Mutations in a nanobody directed at a peptidylprolyl isomerase

The surface that the nanobody covers on its target, a eukaryotic peptidylprolyl isomerase, is a hydrophobic pocket rich in aromatic side chains, together with the loops and helical segments around it. All structures and effects described here are computational, and each outcome reflects a prediction of the interface rather than a laboratory measurement.

Target sequence: MRLTRSPSPPARTPPPRAPQVPGLKTTYEILKPGQGGTAITKGSQGTLHATGVVKESGGVRKKFWSTKDPGQQPFTCQYGVGQVITGWDQGCLGMTVGEERKLTIPADEGYGAKGFPAWGIPPGATLEFTLECLKIQ

Starting nanobody sequence: QLQLQESGPGLVKPSETLSLTCTVSGGSVSTRGLAWGWIRQPPGKGLEWIGHISSREITDYEPSLENRVTISVDTSKNQFSLKLSSVTAADTAVYYCARYQIPSLGYHRGQGTLVTVSS

Folding the sequences together gives this model.
């Protein structure tokens, strides 16, 4: 006995949740793929453009800093070694030159309960960084 | 190469104002995305953050000190300074000036200068 059914339209799936950086609450979204090849790994020195915003309730975003602003320059550090806030330090691993990546960094992995008010980062702020990988050394 | 050099009197009398200057070379105090700060280490104790000032002259001070602390910038001399009023023996410490940079956790600091509060 064979049952034939008209195929149902495929159920709409919800959009996938942005993946978490392994071991963190920080999430990432690749906005533009990189060239491949050499990637940022632990101990790599990488140079990025970055734009940081405070993510506020209701979808409001306030820019607090950008390497693209007049008088700024790309930012260089070592990754995976704790030189920068945790969400950056781990969230940039795996980037290749030309990649654009957005990190959403909760306070615990950013500037914490204190924030950094002198830079416009209030206590407990969630931060978003849009990053462009320019150079890996 | 960035260098920070503390200067000021090494001895301050109780109730007077401690005044230190940090001279910056290899960078500018006006650079956006930086903050300039003061940290101290009393004898036998850990490092204590005093406060910092951004290039937009927005200050943030340790709450227990905020009524006695002023941090300011002099762009013409490429310097920033600390004034700590009404000092007591508890303010004896090695004082360090420091540079903070987004998104770094750490800071670059000077060699430090001992300030003793004594009659």

Residues are numbered sequentially along each chain, not by an antibody convention. In the starting model, the binder's CDR3 occupies the pocket: P103 lies against target F75, V84, I85 and W88, and I102 against target F64, W65 and W119. Binder P103 and L105 form backbone hydrogen bonds with target I85 and Q83, respectively. Alongside, target F116, A118 and W119 form a rim that all three CDRs help to cover.

The first variant, Q101Y in CDR3, is predicted to impair binding severely relative to the starting design. Binder Q101 rests against the strand residue F75 of the target, whereas with tyrosine the nanobody has no reliable placement. Although an aromatic ring might seem a natural partner for phenylalanine, the result suggests that this position cannot accommodate one so bulky and rigid. The starting design remains the running best.

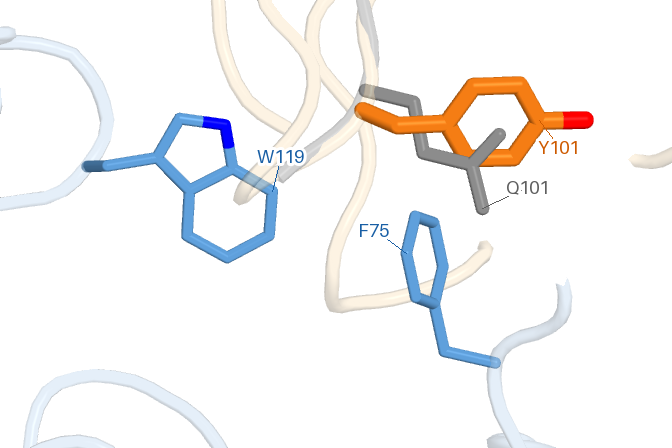
Binder mutation Q101Y is shown near target F75 and W119, with the old side chain in gray, the new one in orange and target residues in blue. The close-ups each come from a single predicted structure, whose polar contacts are dashed; a bond that most other predictions lack is treated as absent in the text.

The next variant combines Y100R and P103L in CDR3 and outperforms the running best in silico. Arginine at position 100 keeps the tyrosine's contacts with target F116 and W119. Leucine at 103 retains all of the proline's contacts, reaches target W65 and F129 as well, and adds a hydrogen bond from its backbone to target Y111. Leucine plausibly fills the pocket more completely, and unlike proline it has a backbone NH available for bonding. The new contacts point to position 103, but this variant does not separate the two mutations. Both are carried forward.

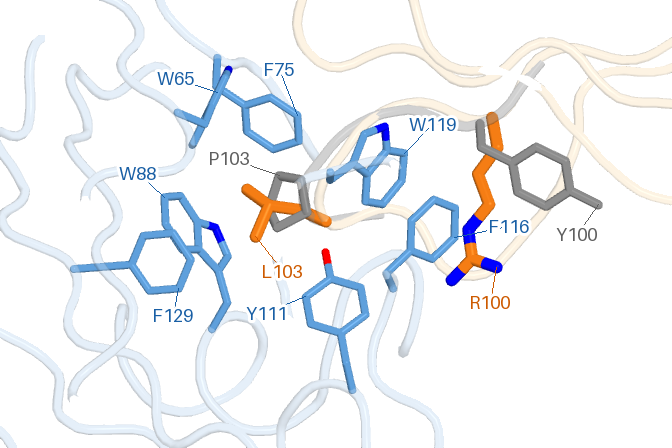
Binder mutations Y100R and P103L are shown with target W65, F75, W88, Y111, F116, W119 and F129.

Pairing R100L with L103D is computed to be strongly unfavorable. Where R100 lay on the rim and L103 filled the pocket, the model no longer settles on a dependable complex. Burying a charged aspartate among hydrophobic side chains is a likely cause, although the pair alone cannot show how much each mutation contributes. Neither is kept.

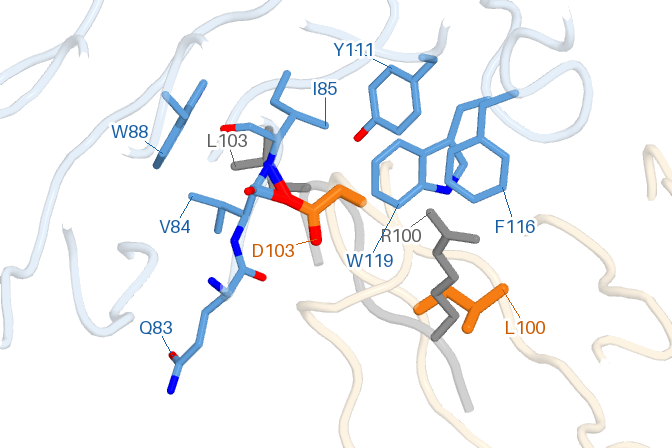
Binder mutations R100L and L103D are shown with target Q83, V84, I85, W88, Y111, F116 and W119.

With I102W, the nanobody underperforms in silico by a wide margin. The isoleucine sits among target F64, W65 and W119, and no trustworthy binding arrangement emerges for the tryptophan variant. Its large double ring probably does not fit a space already bordered by three aromatic side chains, and the mutation is dropped.

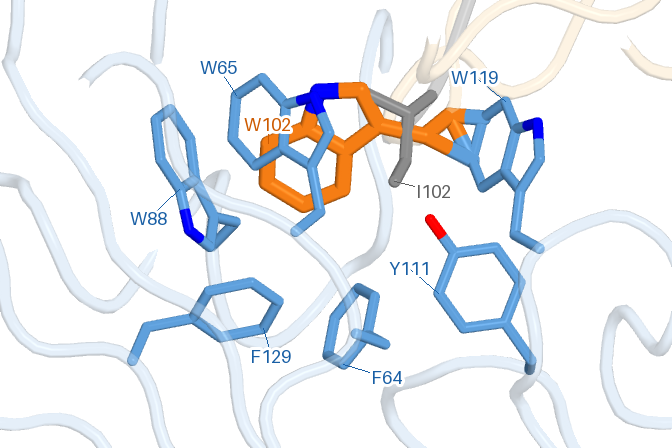
Binder mutation I102W is shown among target F64, W65, W88, Y111, W119 and F129.

At the same position, I102M is predicted to improve binding. Methionine touches the same target residues as isoleucine, F64, W65 and W119, so no new partner explains the gain. Its unbranched, flexible chain may conform better to these rings, and sulfur often interacts well with aromatic groups. M102 joins R100 and L103 in the running best.

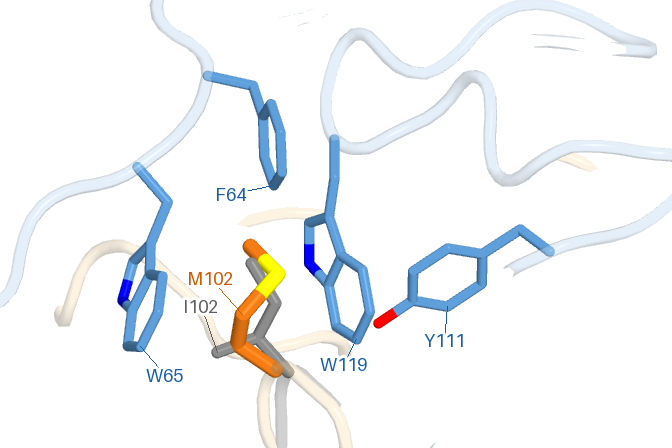
Binder mutation I102M is shown with target F64, W65, Y111 and W119.

A variant carrying I58M in CDR2 and M102E in CDR3 is computed to be highly unfavorable. In the running best, I58 contacts target A118 and M102 lies in the aromatic cluster; after the mutations, the placement of the binder is too uncertain to assign contacts. Glutamate is close to methionine in length but brings a charge that is costly to remove from water. It is therefore the likelier cause, though the effect of I58M is not isolated. Both mutations are discarded.

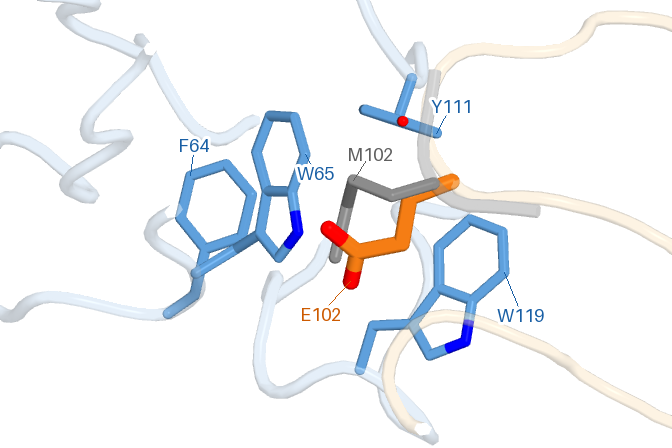
Binder mutation M102E is shown with target F64, W65, Y111 and W119.

The mutation L103V is predicted to impair binding. Valine preserves the backbone hydrogen bonds to target I85 and Y111 and still meets F75, I85, W88 and F129, but it loses contact with W65 and V84. Being one carbon shorter, it appears to leave part of the pocket unfilled despite its suitable chemistry. Leucine stays.

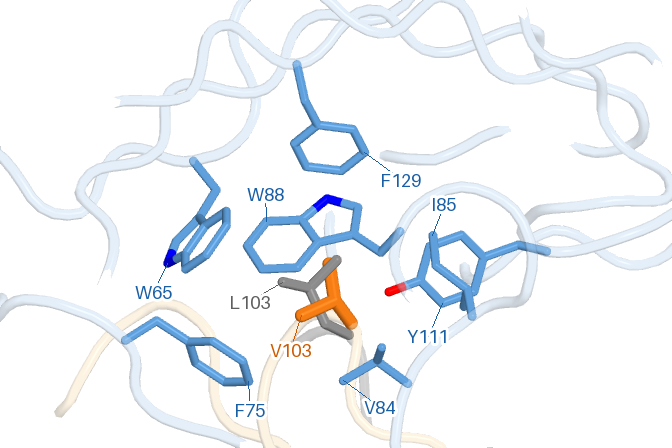
Binder mutation L103V is shown among target W65, F75, V84, I85, W88, Y111 and F129.

In CDR2, D60K greatly underperforms the running best in silico. The aspartate only grazes target P117, and the lysine instead makes marginal contact with target K114. Such light contacts do not readily explain so large a loss. One possibility is electrostatic, since the mutation replaces a negative charge with a positive one near a target lysine. D60 is retained.

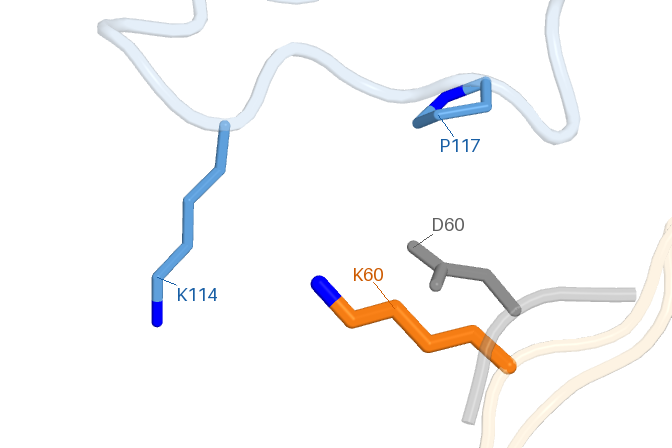
Binder mutation D60K is shown near target K114 and P117.

The CDR1 mutation T31V leaves predicted binding essentially unchanged. Threonine and valine are similar in size and shape, and each just brushes Q72 in a target loop. The threonine hydroxyl thus seems to matter little at this edge of the interface. The running best keeps T31.

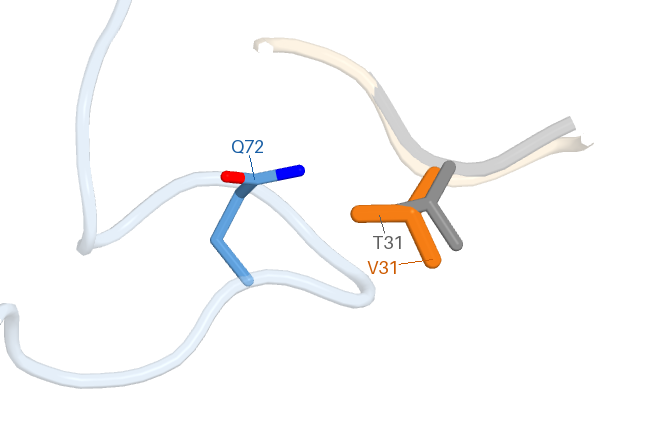
Binder mutation T31V is shown beside target Q72.

For L103Y, the computed effect is strongly unfavorable. Tyrosine keeps both backbone hydrogen bonds and lies against target W65, F75 and W88, but gives up the leucine's packing with V84, I85 and F129. Its neighbors also change: binder M102 gains a contact with target F129 and a backbone hydrogen bond to Y111, while binder Q101 loses target F75. This pattern suggests that the ring is too large to sit as leucine does and displaces the loop. The mutation is not adopted.

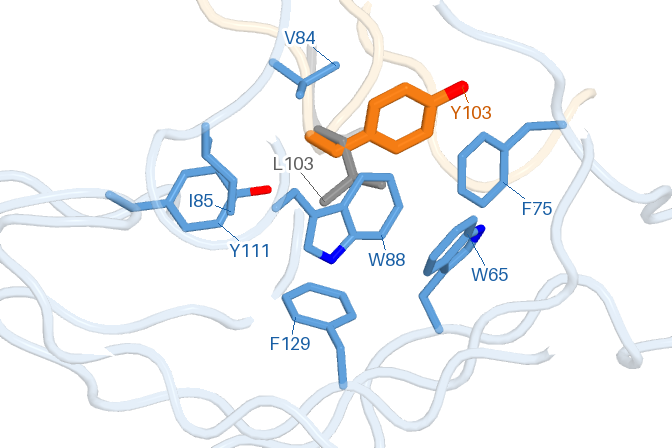
Binder mutation L103Y is shown among target W65, F75, V84, I85, W88, Y111 and F129.

The D60G variant underperforms in silico. Glycine loses the aspartate's slight contact with target P117 and makes no consistent contact in its place. The loss is smaller than with lysine, as would be expected if removing a helpful negative charge costs less than reversing it, although greater backbone flexibility could also contribute. The running best is unchanged.

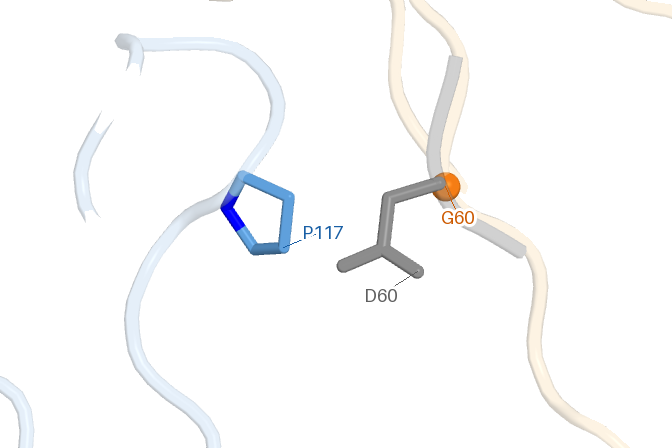
Binder mutation D60G is shown near target P117.

Together, H52L in CDR2 and L103Q in CDR3 are predicted to impair binding severely. Leucine at 52 still meets target F116, as histidine did, but binder A35 loses its contact with that ring. Glutamine at 103 retains target W65, F75 and W88 and the backbone bond to I85, while losing the packing against V84, I85 and F129. The hydrogen bond to target Y111 passes to the backbone of binder M102. A polar amide probably suits this hydrophobic pocket poorly, but H52L may share responsibility, and neither mutation is carried forward.

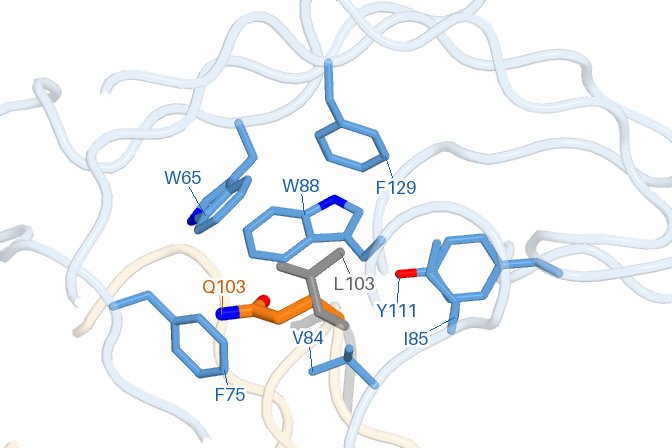
Binder mutation L103Q is shown among target W65, F75, V84, I85, W88, Y111 and F129.

Back in CDR3, Q101M is computed to be unfavorable. Glutamine lies firmly against target F75, whereas methionine only skims F75 and W119. Since tyrosine also fares poorly here, added hydrophobicity does not seem to help, and the shape or polarity of glutamine may better support the loop. Q101 stays in place.

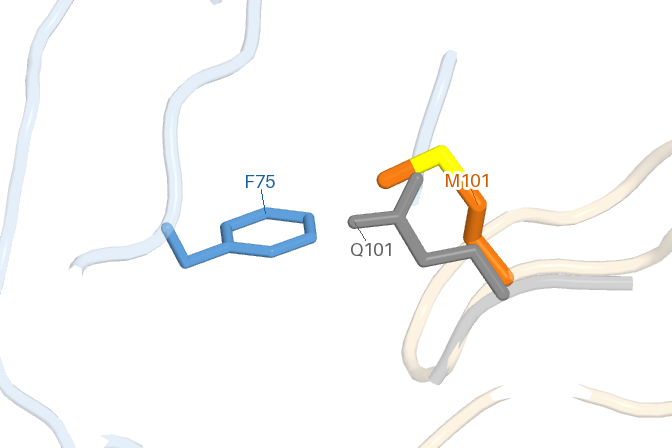
Binder mutation Q101M is shown beside target F75.

On its own, R100L performs about as well as the running best in silico. Leucine contacts target F116 and W119 just as arginine does, which suggests that the rim needs nonpolar surface from this position more than a positive charge. The result also implicates L103D as the main source of the loss when the two were combined. With no clear gain, R100 is kept.

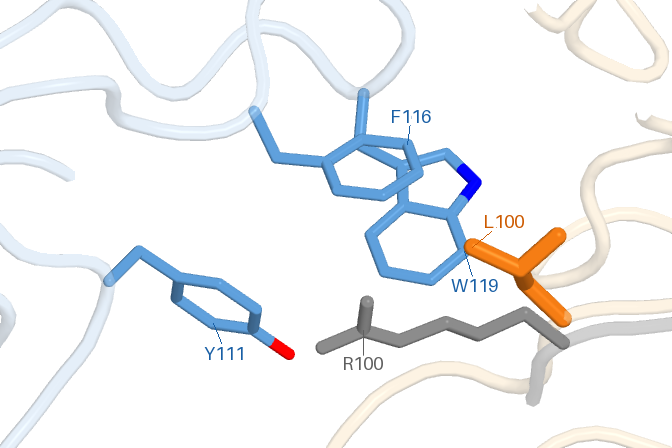
Binder mutation R100L is shown with target Y111, F116 and W119.

In CDR1, R32S is predicted to improve binding. Both residues hydrogen bond to target Q72 through their backbone, so that contact does not require the arginine side chain. Elsewhere, binder D60 gains packing against target A118. Removing a long, charged side chain may let the nanobody settle closer to the rim, although the local contacts do not establish this. The mutation enters the running best.

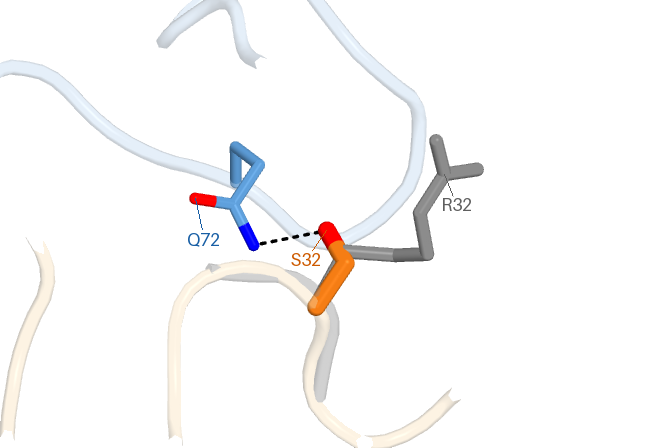
Binder mutation R32S is shown beside target Q72.

The best design overall carries R32S, Y100R, I102M and P103L, and it far outperforms the starting nanobody in silico. Its interface is modelled with confidence, with CDR3 in the pocket and binder D60 now lying against target P117 and A118 and hydrogen bonding to the backbone of A118.

Final nanobody sequence: QLQLQESGPGLVKPSETLSLTCTVSGGSVSTSGLAWGWIRQPPGKGLEWIGHISSREITDYEPSLENRVTISVDTSKNQFSLKLSSVTAADTAVYYCARRQMLSLGYHRGQGTLVTVSS

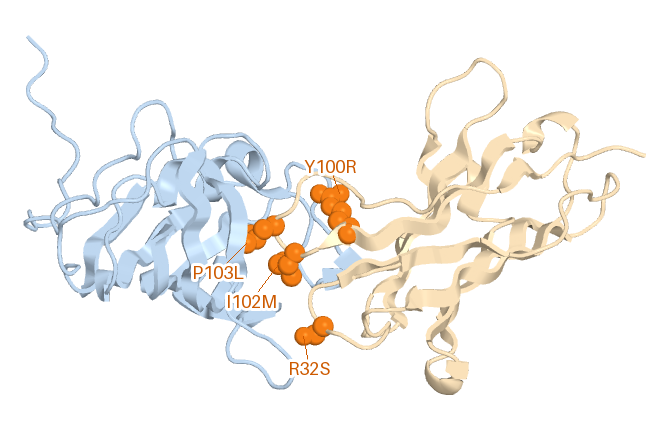
The whole final complex is shown with the target in pale blue, the binder in pale orange and the side chains that differ from the start as orange spheres.

For this target, the predictions favor a binder that fills the aromatic pocket with medium-sized hydrophobic side chains. Of the residues tried, leucine is best at binder position 103, where it spans target W65, F75, V84, I85, W88 and F129, and methionine is best at 102, against target F64, W65 and W119. Glutamine is preferred at 101, beside target F75. The favored loop also holds backbone hydrogen bonds from position 103 to target I85 and Y111, and from 105 to target Q83.

Around the pocket, the predictions accept either arginine or leucine at binder position 100 against target F116 and W119, and either threonine or valine at 31. They favor serine over arginine at 32, and aspartate at 60. Binder L34, A35, H52, S54 and I58 complete the contact with the rim, though none is tested alone. The changes to avoid, by these predictions, are large aromatic residues at 101 to 103, methionine at 101, the shorter valine at 103, lysine or glycine at 60 and, on the evidence of paired mutations, charged or polar side chains at 102 and 103.